# A nanobody interface on an archaeal SRP19

A glutamate projects from a helix of the target, and an arginine, a histidine and a tyrosine of the starting nanobody gather around it. The target is the signal recognition particle 19 kDa protein (SRP19) of a Candidatus Bathyarchaeota archaeon. Every structure and outcome described here comes from computational prediction, and none is a laboratory measurement.

Target sequence: MADRVLKRPGKALIWPVNIDLTKTAGQGRKIRRELCVATPKLQEISRAAESLGLEYEVHKDASRPNSWWDKTGYIIVDKRHNSKRKILEMLASEIKRLRSA

Starting nanobody: QVQLVESGGGLVQAGGSLRLSCAASRRTLSTYTVAWFRQAPGKEREFVAKIRWSGGSTTYGDSVKGRFTISRDKGKNTVYLQMDSLKPEDTAVYYCAANRAYNSVDDPEFVHYWGQGTQVTVSS

Structure prediction before any mutation:
């Protein structure tokens, strides 16, 4: 039975490092560098989620356990029918678009 | 992109009441949280109140709790701020604000849509 799905159905937790081209996969990057953006800020990820029409929650002062000194925060996003990888790609792509505008 | 337009500002005597409106266009507010902020001359924008459109949950700033009421009219895609027992300290430009997240809209850095503001002046 998929009882763990009931706790957080269709949501993804997004750290800025997940889409940061300046970071290694070991540091937490989760998609290919060419799909990432340099040094994304939490506000940019929030704006991208907003622009894409995604439901999201902002957690401003959280740190990853292995980077406790770096309080980047994170966003929880409703994935709908997308994989987490696809959500990361969409957010990074939208940040690129917004930076160019 | 949702567009927000405030109205209802004006001059009112201390102890009086005023109702501000924030009308949204281009998009329904159904997935948004709407907040009011205010800014007095020389001060930072101050959170006043917010309402999550879905379910109607509200939060108020300490300085206005008990005196101000935020509400919504689903048929008019509009949020209201009823301001009672007004004090000269309530004098400010009042701004409507929105985004899709309830827990971040009370922080100006995370607000994604702002109105132009409406002046409220409370005289002694």
């Amino acid at each position: 039975m998929a009882d763990r799905v009931l706790k957080r159905p269709g949501k993804a937790l997004i750290w800025p490092v997940n889409i940061d081209l300046t970071k290694t996969a070991g540091q937490g990057r989760k998609i290919r560098r060419e799909l990432c953006v340099a040094t994304p800020k939490l506000q940019e990820i929030s704006r991208a989620a907003e622009s894409l029409g995604l439901e999201y929650e902002v957690h401003k002062d959280a740190s990853r356990p292995n980077s406790w000194w770096d309080k980047t925060g994170y966003i929880i996003v409703d994935k709908r029918h997308n994989s987490k990888r696809k959500i990361l790609e969409m957010l990074a792509s939208e940040i690129k678009r917004l930076r160019s505008a | 992109q949702v567009q927000l337009v405030e109205s209802g500002g004006g001059l009112v005597q201390a102890g009086g009441s005023l109702r501000l409106s924030c009308a949204a266009s281009r998009r329904t507010l159904s997935t948004y949280t709407v907040a009011w902020f205010r800014q007095a001359p020389g001060k930072e924008r101050e959170f006043v109140a917010k309402i999550r459109w879905s379910g109607g949950s509200t939060t108020y700033g300490d300085s206005v709790k008990g005196r101000f009421t935020i509400s919504r009219d689903k048929g008019k895609n509009t949020v209201y701020l009823q301001m009672d027992s007004l004090k000269p300290e309530d004098t400010a430009v009042y701004y409507c604000a929105a985004n899709r997240a309830y827990n971040s809209v009370d922080d100006p850095e995370f607000v994604h849509y702002w109105g132009q503001g409406t002046q409220v002046t409370v005289s002694s």

Numbering runs sequentially along each chain and follows no antibody scheme. The glutamate is the target's E50, which shares its helix with L42, Q43, S46 and R47. A turn containing G53 leads into a strand bearing Y56, E57 and V58, followed by K60. The nanobody engages this surface through its third hypervariable loop, CDR3. Each mutant is built on the running best, the most favorable design up to that point, and is compared with it. All mutations are in the binder and, unless otherwise stated, in CDR3.

## The helix face and the surroundings of E50

H112F replaces a histidine that hydrogen bonds to the target's S46 and Y56 and rests against S46, R47 and E50. Relative to the starting design, predicted binding improves, and the mutant becomes the running best. Phenylalanine gives up the hydrogen bonds but covers the same helix residues. This patch probably rewards a nonpolar ring, which can lie over the carbon-rich parts of those side chains and costs less to remove from water.

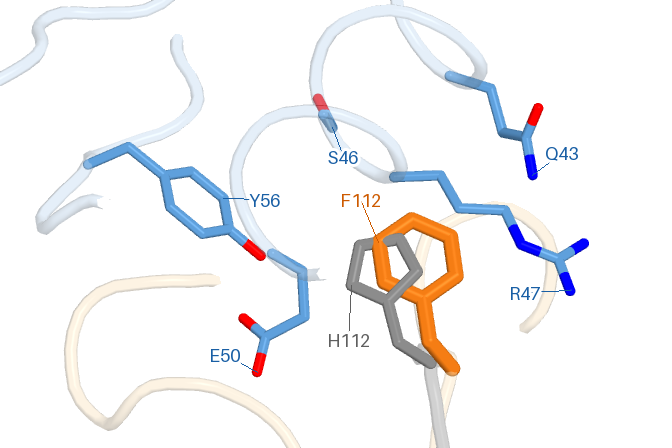
H112F beside the target's S46, R47, E50 and Y56, with the old side chain in gray, the new one in orange and target residues in blue. Throughout, dashed lines are the polar contacts of just the one model drawn; only those that persist from model to model count as bonds in the text.

R100Y changes an arginine that forms a salt bridge with the target's E50 and lies against E50 and Y56. Benchmarked against the running best, the mutant ranks lower for predicted binding. Tyrosine contacts E55 and Y56 instead, and the ring seemingly offers too little in exchange for the lost hold on E50.

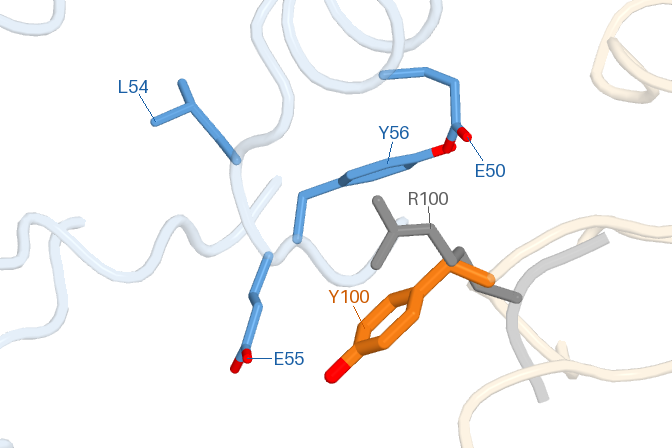
R100Y with the target's E50, E55 and Y56.

R100K puts a different positive side chain in place of the same salt-bridging arginine. Against the running best, it loses on predicted affinity. Lysine still touches the target's E50 and Y56, and the binder's A101 gains contact with V58, but no salt bridge forms. Charge alone appears insufficient, perhaps because lysine lacks the reach and geometry of the guanidinium group.

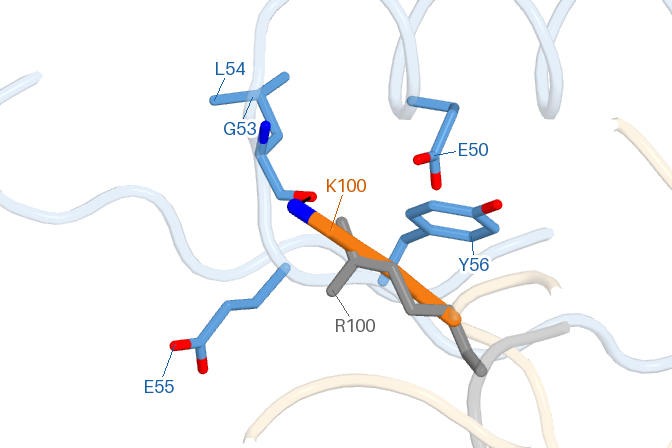
R100K near the target's E50, G53 and Y56.

## Between the helix and the strand

F110N alters a phenylalanine seated among the target's L42, Q43, S46, V58 and K60. The mutant is dropped, as it is predicted to bind far worse. No reliable placement of the nanobody emerges, so there are no new contacts to interpret. A small polar amide is presumably a poor substitute for a ring that spans helix and strand in a largely nonpolar hollow.

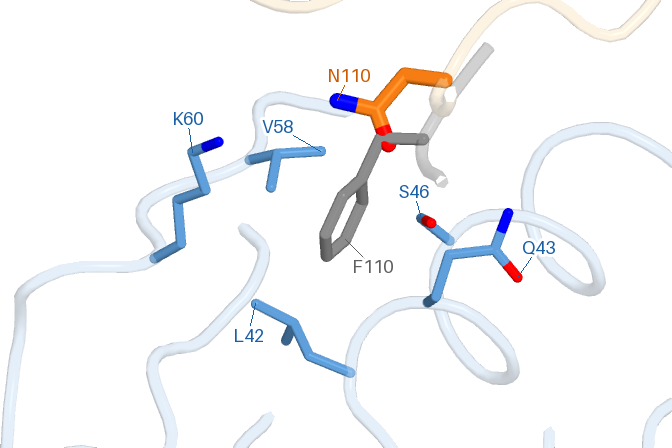
F110N with the target's L42, Q43, S46, V58 and K60.

R100P+E109R replaces both the arginine paired with the target's E50 and a glutamate that lies against Q43 and hydrogen bonds to it through the backbone. Predicted binding deteriorates sharply, and the arrangement of the complex is again uncertain. Proline could distort the loop, and the new arginine could be repelled by the target's nearby R47 or K60, but the two effects cannot be separated.

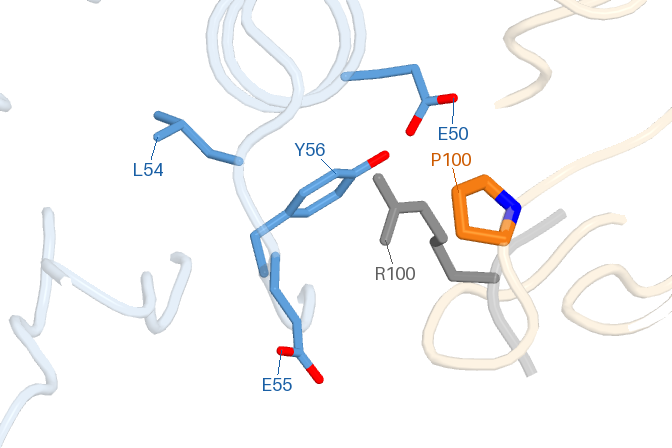
R100P, one mutation of the pair, near the target's E50 and Y56.

F112T exchanges the ring covering the target's S46, R47 and E50 for a short, branched side chain. The mutant ranks far below the running best for predicted binding. Threonine reaches only E50. The binder's Y113 loses a hydrogen bond to E50, while R100 gains one to the backbone of G53. The likely cost is leaving much of the helix face uncovered.

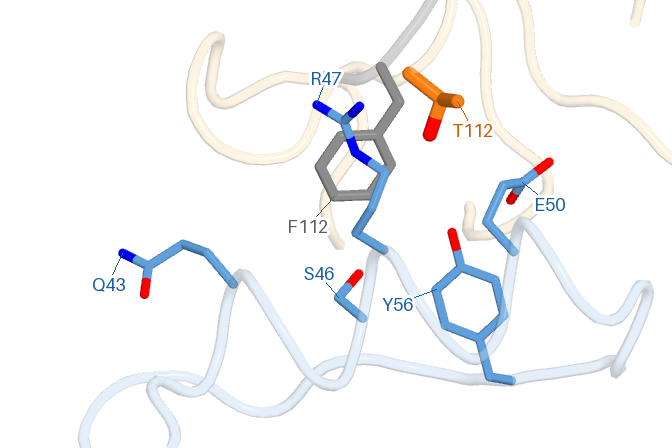
F112T beside the target's S46, R47 and E50.

F110W enlarges the ring that sits among the target's L42, Q43, S46, V58 and K60. It loses heavily on predicted affinity. Tryptophan keeps these neighbors except S46, which suggests that the larger ring cannot settle in the same way. Taken with F110N, this points to a hollow that selects for shape as well as nonpolar character.

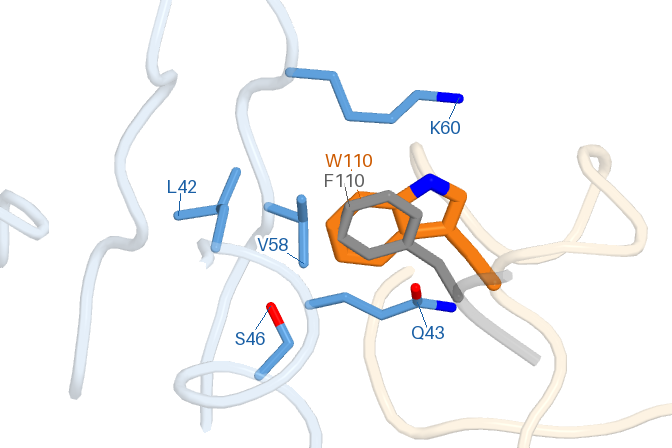
F110W among the target's L42, Q43, S46, V58 and K60.

## The strand edge and the neighboring loops

R100G+N103S removes the arginine paired with the target's E50 and shortens an asparagine that touches V58 and hydrogen bonds to its backbone. The prediction shows no appreciable gain or loss, and the running best stays as it is. G100 bonds to E50 through its backbone, while S103 keeps the bond to V58 and adds a backbone bond to E57. That target glutamate also gains a salt bridge with the binder's R52 and a backbone bond with Y102. These contacts may offset the missing arginine, which is evidently dispensable in this combination.

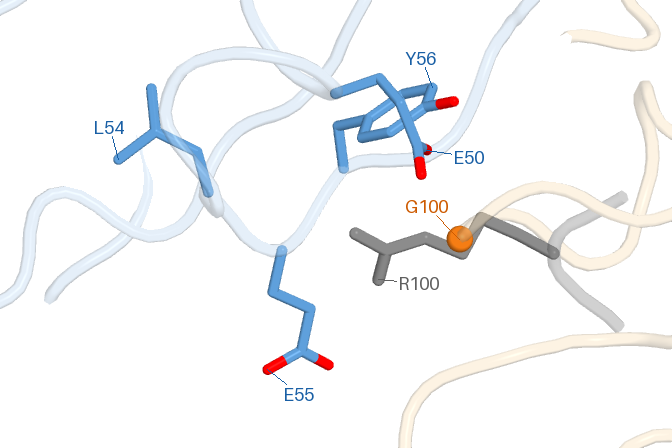
R100G, one mutation of the pair, near the target's E50 and Y56.

N103W places a bulky ring at the asparagine that bonds to the backbone of the target's V58. Relative to the running best, predicted binding deteriorates. Tryptophan leaves V58 for E57, lying against it and bonding to it through the backbone, and the binder's R52, A101 and Y102 also engage E57. Extra contacts there thus guarantee nothing. A small polar side chain that can bond to the strand edge, as asparagine and serine both do, seems to fit better.

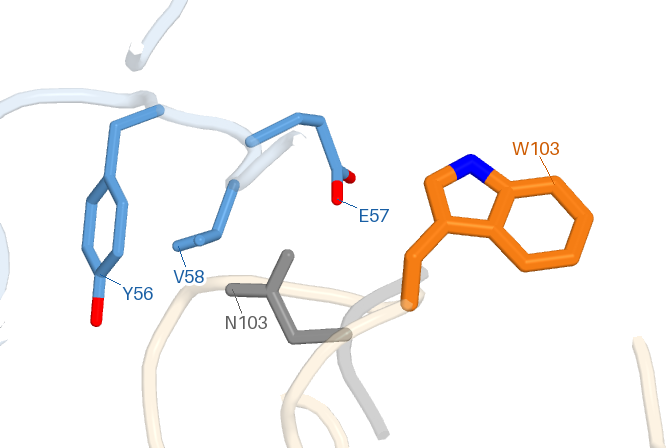
W103 and the asparagine it replaces in N103W, beside the target's Y56, E57 and V58.

Y32F removes the hydroxyl from a CDR1 tyrosine that only grazes the target's E50. The mutant ranks higher for predicted binding and becomes the running best. Phenylalanine remains just as peripheral, but the binder's R100 gains a hydrogen bond to the backbone of E50. The benefit may be indirect, arising from how CDR1 supports CDR3.

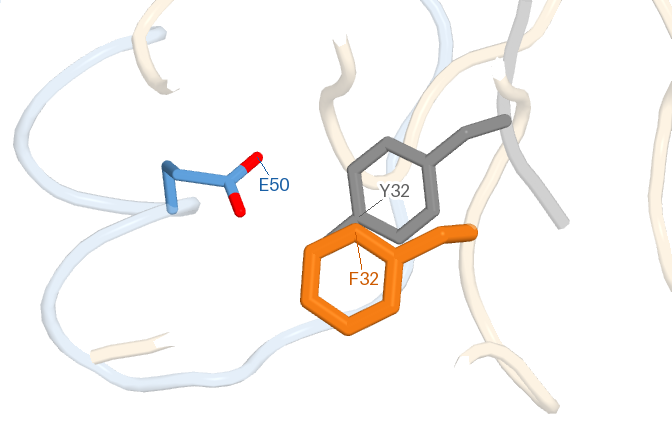
Y32F near the target's E50.

R100Y+S104L changes the arginine, now salt-bridged and hydrogen bonded to the target's E50 and touching G53 and Y56, together with a serine that rests against V58. The mutant loses by a wide margin on predicted affinity. Y100 touches E50 and Y56 without the polar bonds, and L104 makes no lasting contact with the target. R100Y was already unfavorable alone in an earlier background, so the leucine's share is unclear.

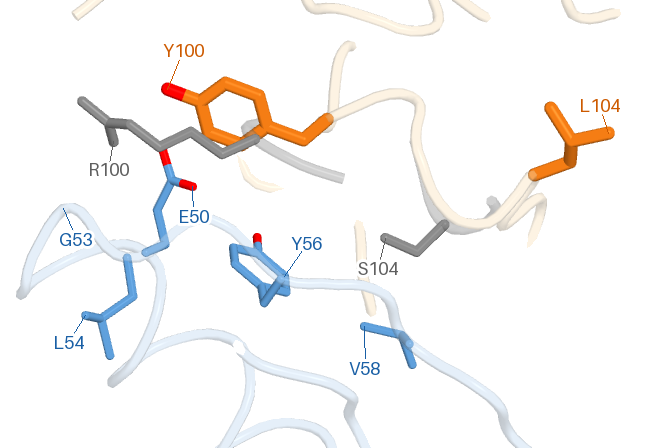
R100Y+S104L with the target's E50, G53, Y56 and V58.

A101G+V105I trims an alanine that contacts the target's Y56 and lengthens a valine that has no persistent target contact. The mutant is predicted to bind better and is kept as the running best. G101 only brushes E50 and Y56, I105 stays off the target, and the binder's Y113 loses its hydrogen bond to E50. These contacts do not explain the gain. The loop may adopt its bound shape more readily, but neither mutation can be credited alone.

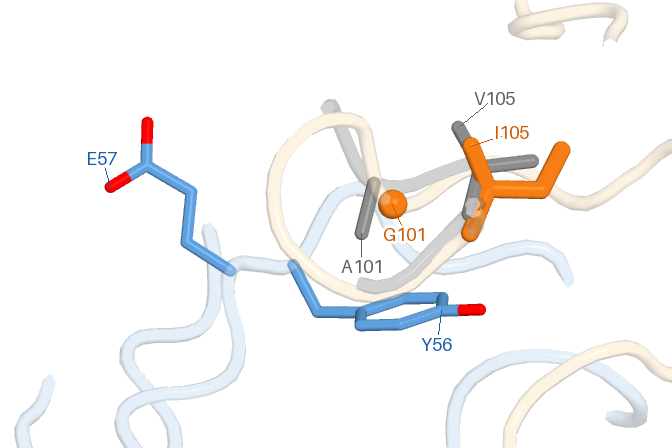
A101G+V105I near the target's Y56 and E57.

## The charged rim

N99K+Y113T replaces an asparagine at the fringe of the target's E50 and Y56 and a tyrosine that lies against E50. Predicted binding deteriorates relative to the running best. K99 touches and hydrogen bonds to Y56, and the binder's F112 gains contact with Q43, but T113 no longer reaches the target. Losing the ring beside E50 may outweigh these additions, although the lysine could carry a cost of its own.

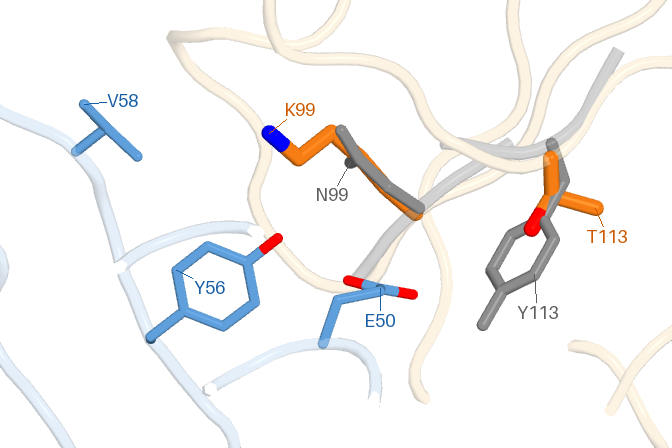
N99K+Y113T with the target's E50, Y56 and V58.

D107Y replaces the aspartate that forms a salt bridge with the target's K60. The mutant ranks far lower for predicted binding. Tyrosine lies against the lysine, and the binder's E109 takes over as its charged partner. That replacement bridge does not rescue the design, suggesting that a compact acid is needed at position 107 itself.

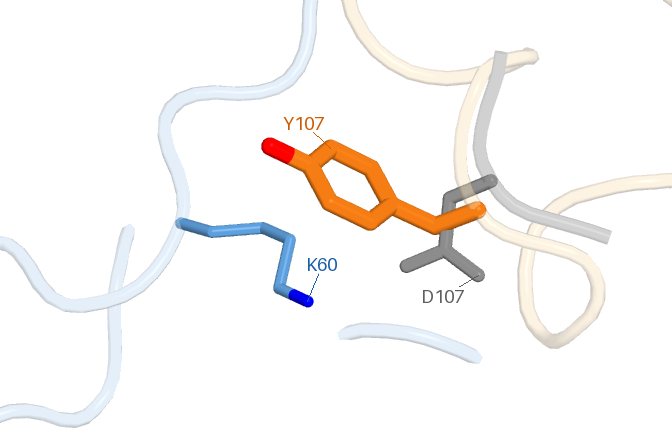
D107Y beside the target's K60.

## The aromatic contacts along the helix

F32V+F112W shrinks the CDR1 ring at the margin of the target's E50 and enlarges the ring over S46, R47 and E50. Against the running best, the mutant loses heavily on predicted affinity. V32 loses touch with the target, whereas W112 retains the helix contacts and adds a hydrogen bond to Y56. Crowding by tryptophan, weaker support from CDR1, or both could be responsible.

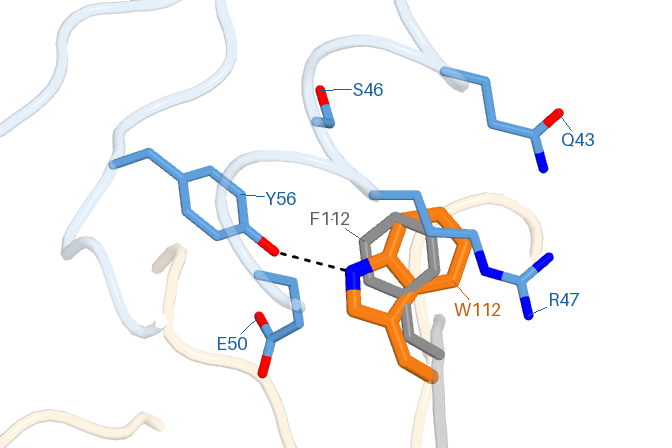
F112W, one mutation of the pair, beside the target's S46, R47, E50 and Y56.

F112H restores the original histidine in place of the phenylalanine covering the target's S46, R47 and E50. The mutant is predicted to bind worse and is dropped. Histidine keeps those contacts and hydrogen bonds to S46, while the binder's E109 trades its backbone bond to Q43 for one through its side chain. The preference for phenylalanine thus holds in a second background, supporting the inference that nonpolar coverage matters more here than hydrogen bonding.

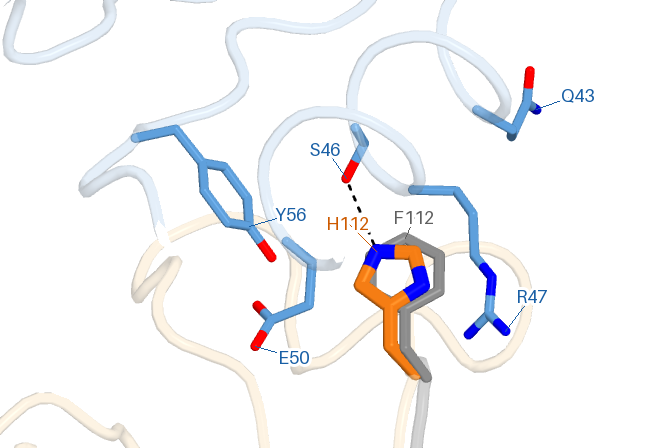
F112H with the target's Q43, S46, R47 and E50.

N99R+F110L alters the asparagine bordering the target's E50 and Y56 and the phenylalanine among L42, Q43, S46, V58 and K60. Predicted binding deteriorates sharply, and no dependable bound arrangement is found. Leucine may fill the hollow poorly, in keeping with the other substitutions at 110, but the arginine may also interfere.

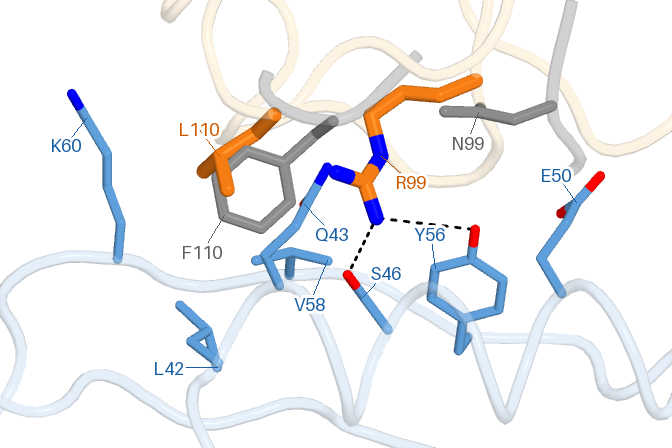
N99R+F110L with the target's L42, S46, E50, Y56, V58 and K60.

R100Y+F112Y puts tyrosines in place of the arginine paired with the target's E50 and the ring over S46, R47 and E50. The mutant ranks far below the running best for predicted binding. Y100 keeps a backbone bond to E50 and contact with E50 and Y56, but has no salt bridge. Y112 retains the helix contacts and hydrogen bonds to S46 and the backbones of Q43 and R47, while the binder's E109 loses its backbone bond to Q43. The added bonds do not save the pair, though the presence of R100Y prevents a separate judgment of Y112.

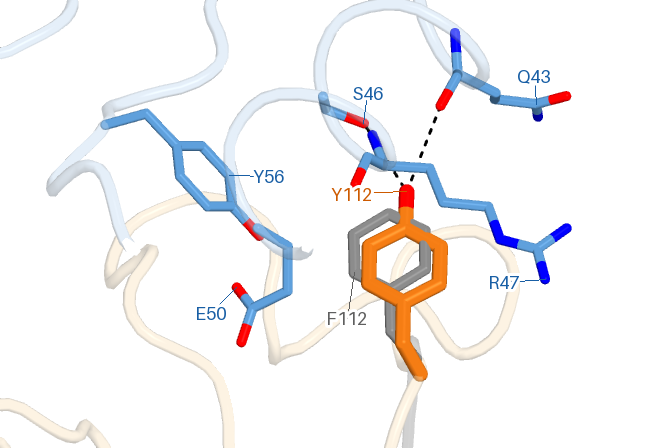
F112Y, one mutation of the pair, beside the target's Q43, S46 and R47.

## What the site favors

The best design overall carries Y32F+A101G+V105I+H112F. It is predicted to bind far better than the starting nanobody, and its interface is modelled with confidence.

Final nanobody: QVQLVESGGGLVQAGGSLRLSCAASRRTLSTFTVAWFRQAPGKEREFVAKIRWSGGSTTYGDSVKGRFTISRDKGKNTVYLQMDSLKPEDTAVYYCAANRGYNSIDDPEFVFYWGQGTQVTVSS

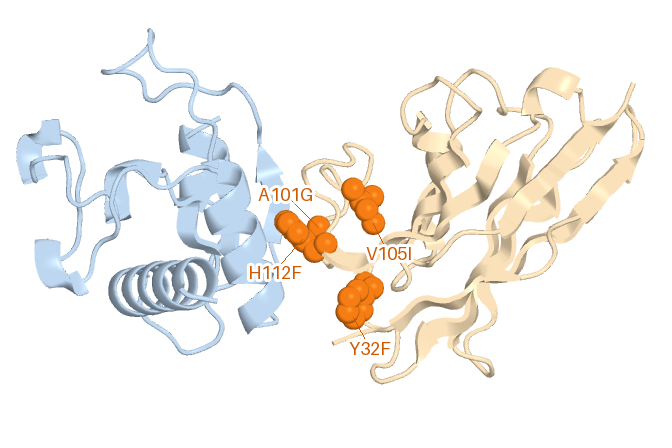
The final complex, with the target in pale blue, the binder in pale orange and side chains that differ from the start as orange spheres.

The predictions favor a binder built around two phenylalanines: F110 in the hollow lined by the target's L42, Q43, S46, V58 and K60, and F112 across S46, R47 and E50. Around them, they favor aspartate at 107 to pair with K60 and arginine at 100 to pair with E50, although glycine at 100 is tolerated alongside serine at 103. A small polar residue at 103 suits the strand edge. The binder's S104, E109 and Y113 complete the interface at V58, Q43 and E50 respectively, but none is tested alone. At the periphery, phenylalanine at 32 and the combination of G101 with I105 improve predicted binding with little direct contact.

The changes to avoid, on these predictions, are a larger or a small polar side chain at 110, a smaller or more polar one at 112, tyrosine or lysine at 100, a bulky ring at 103, and loss of the acid at 107. Extra hydrogen bonds are a poor guide at this site when they come at the expense of a well-fitted ring or a well-placed salt bridge.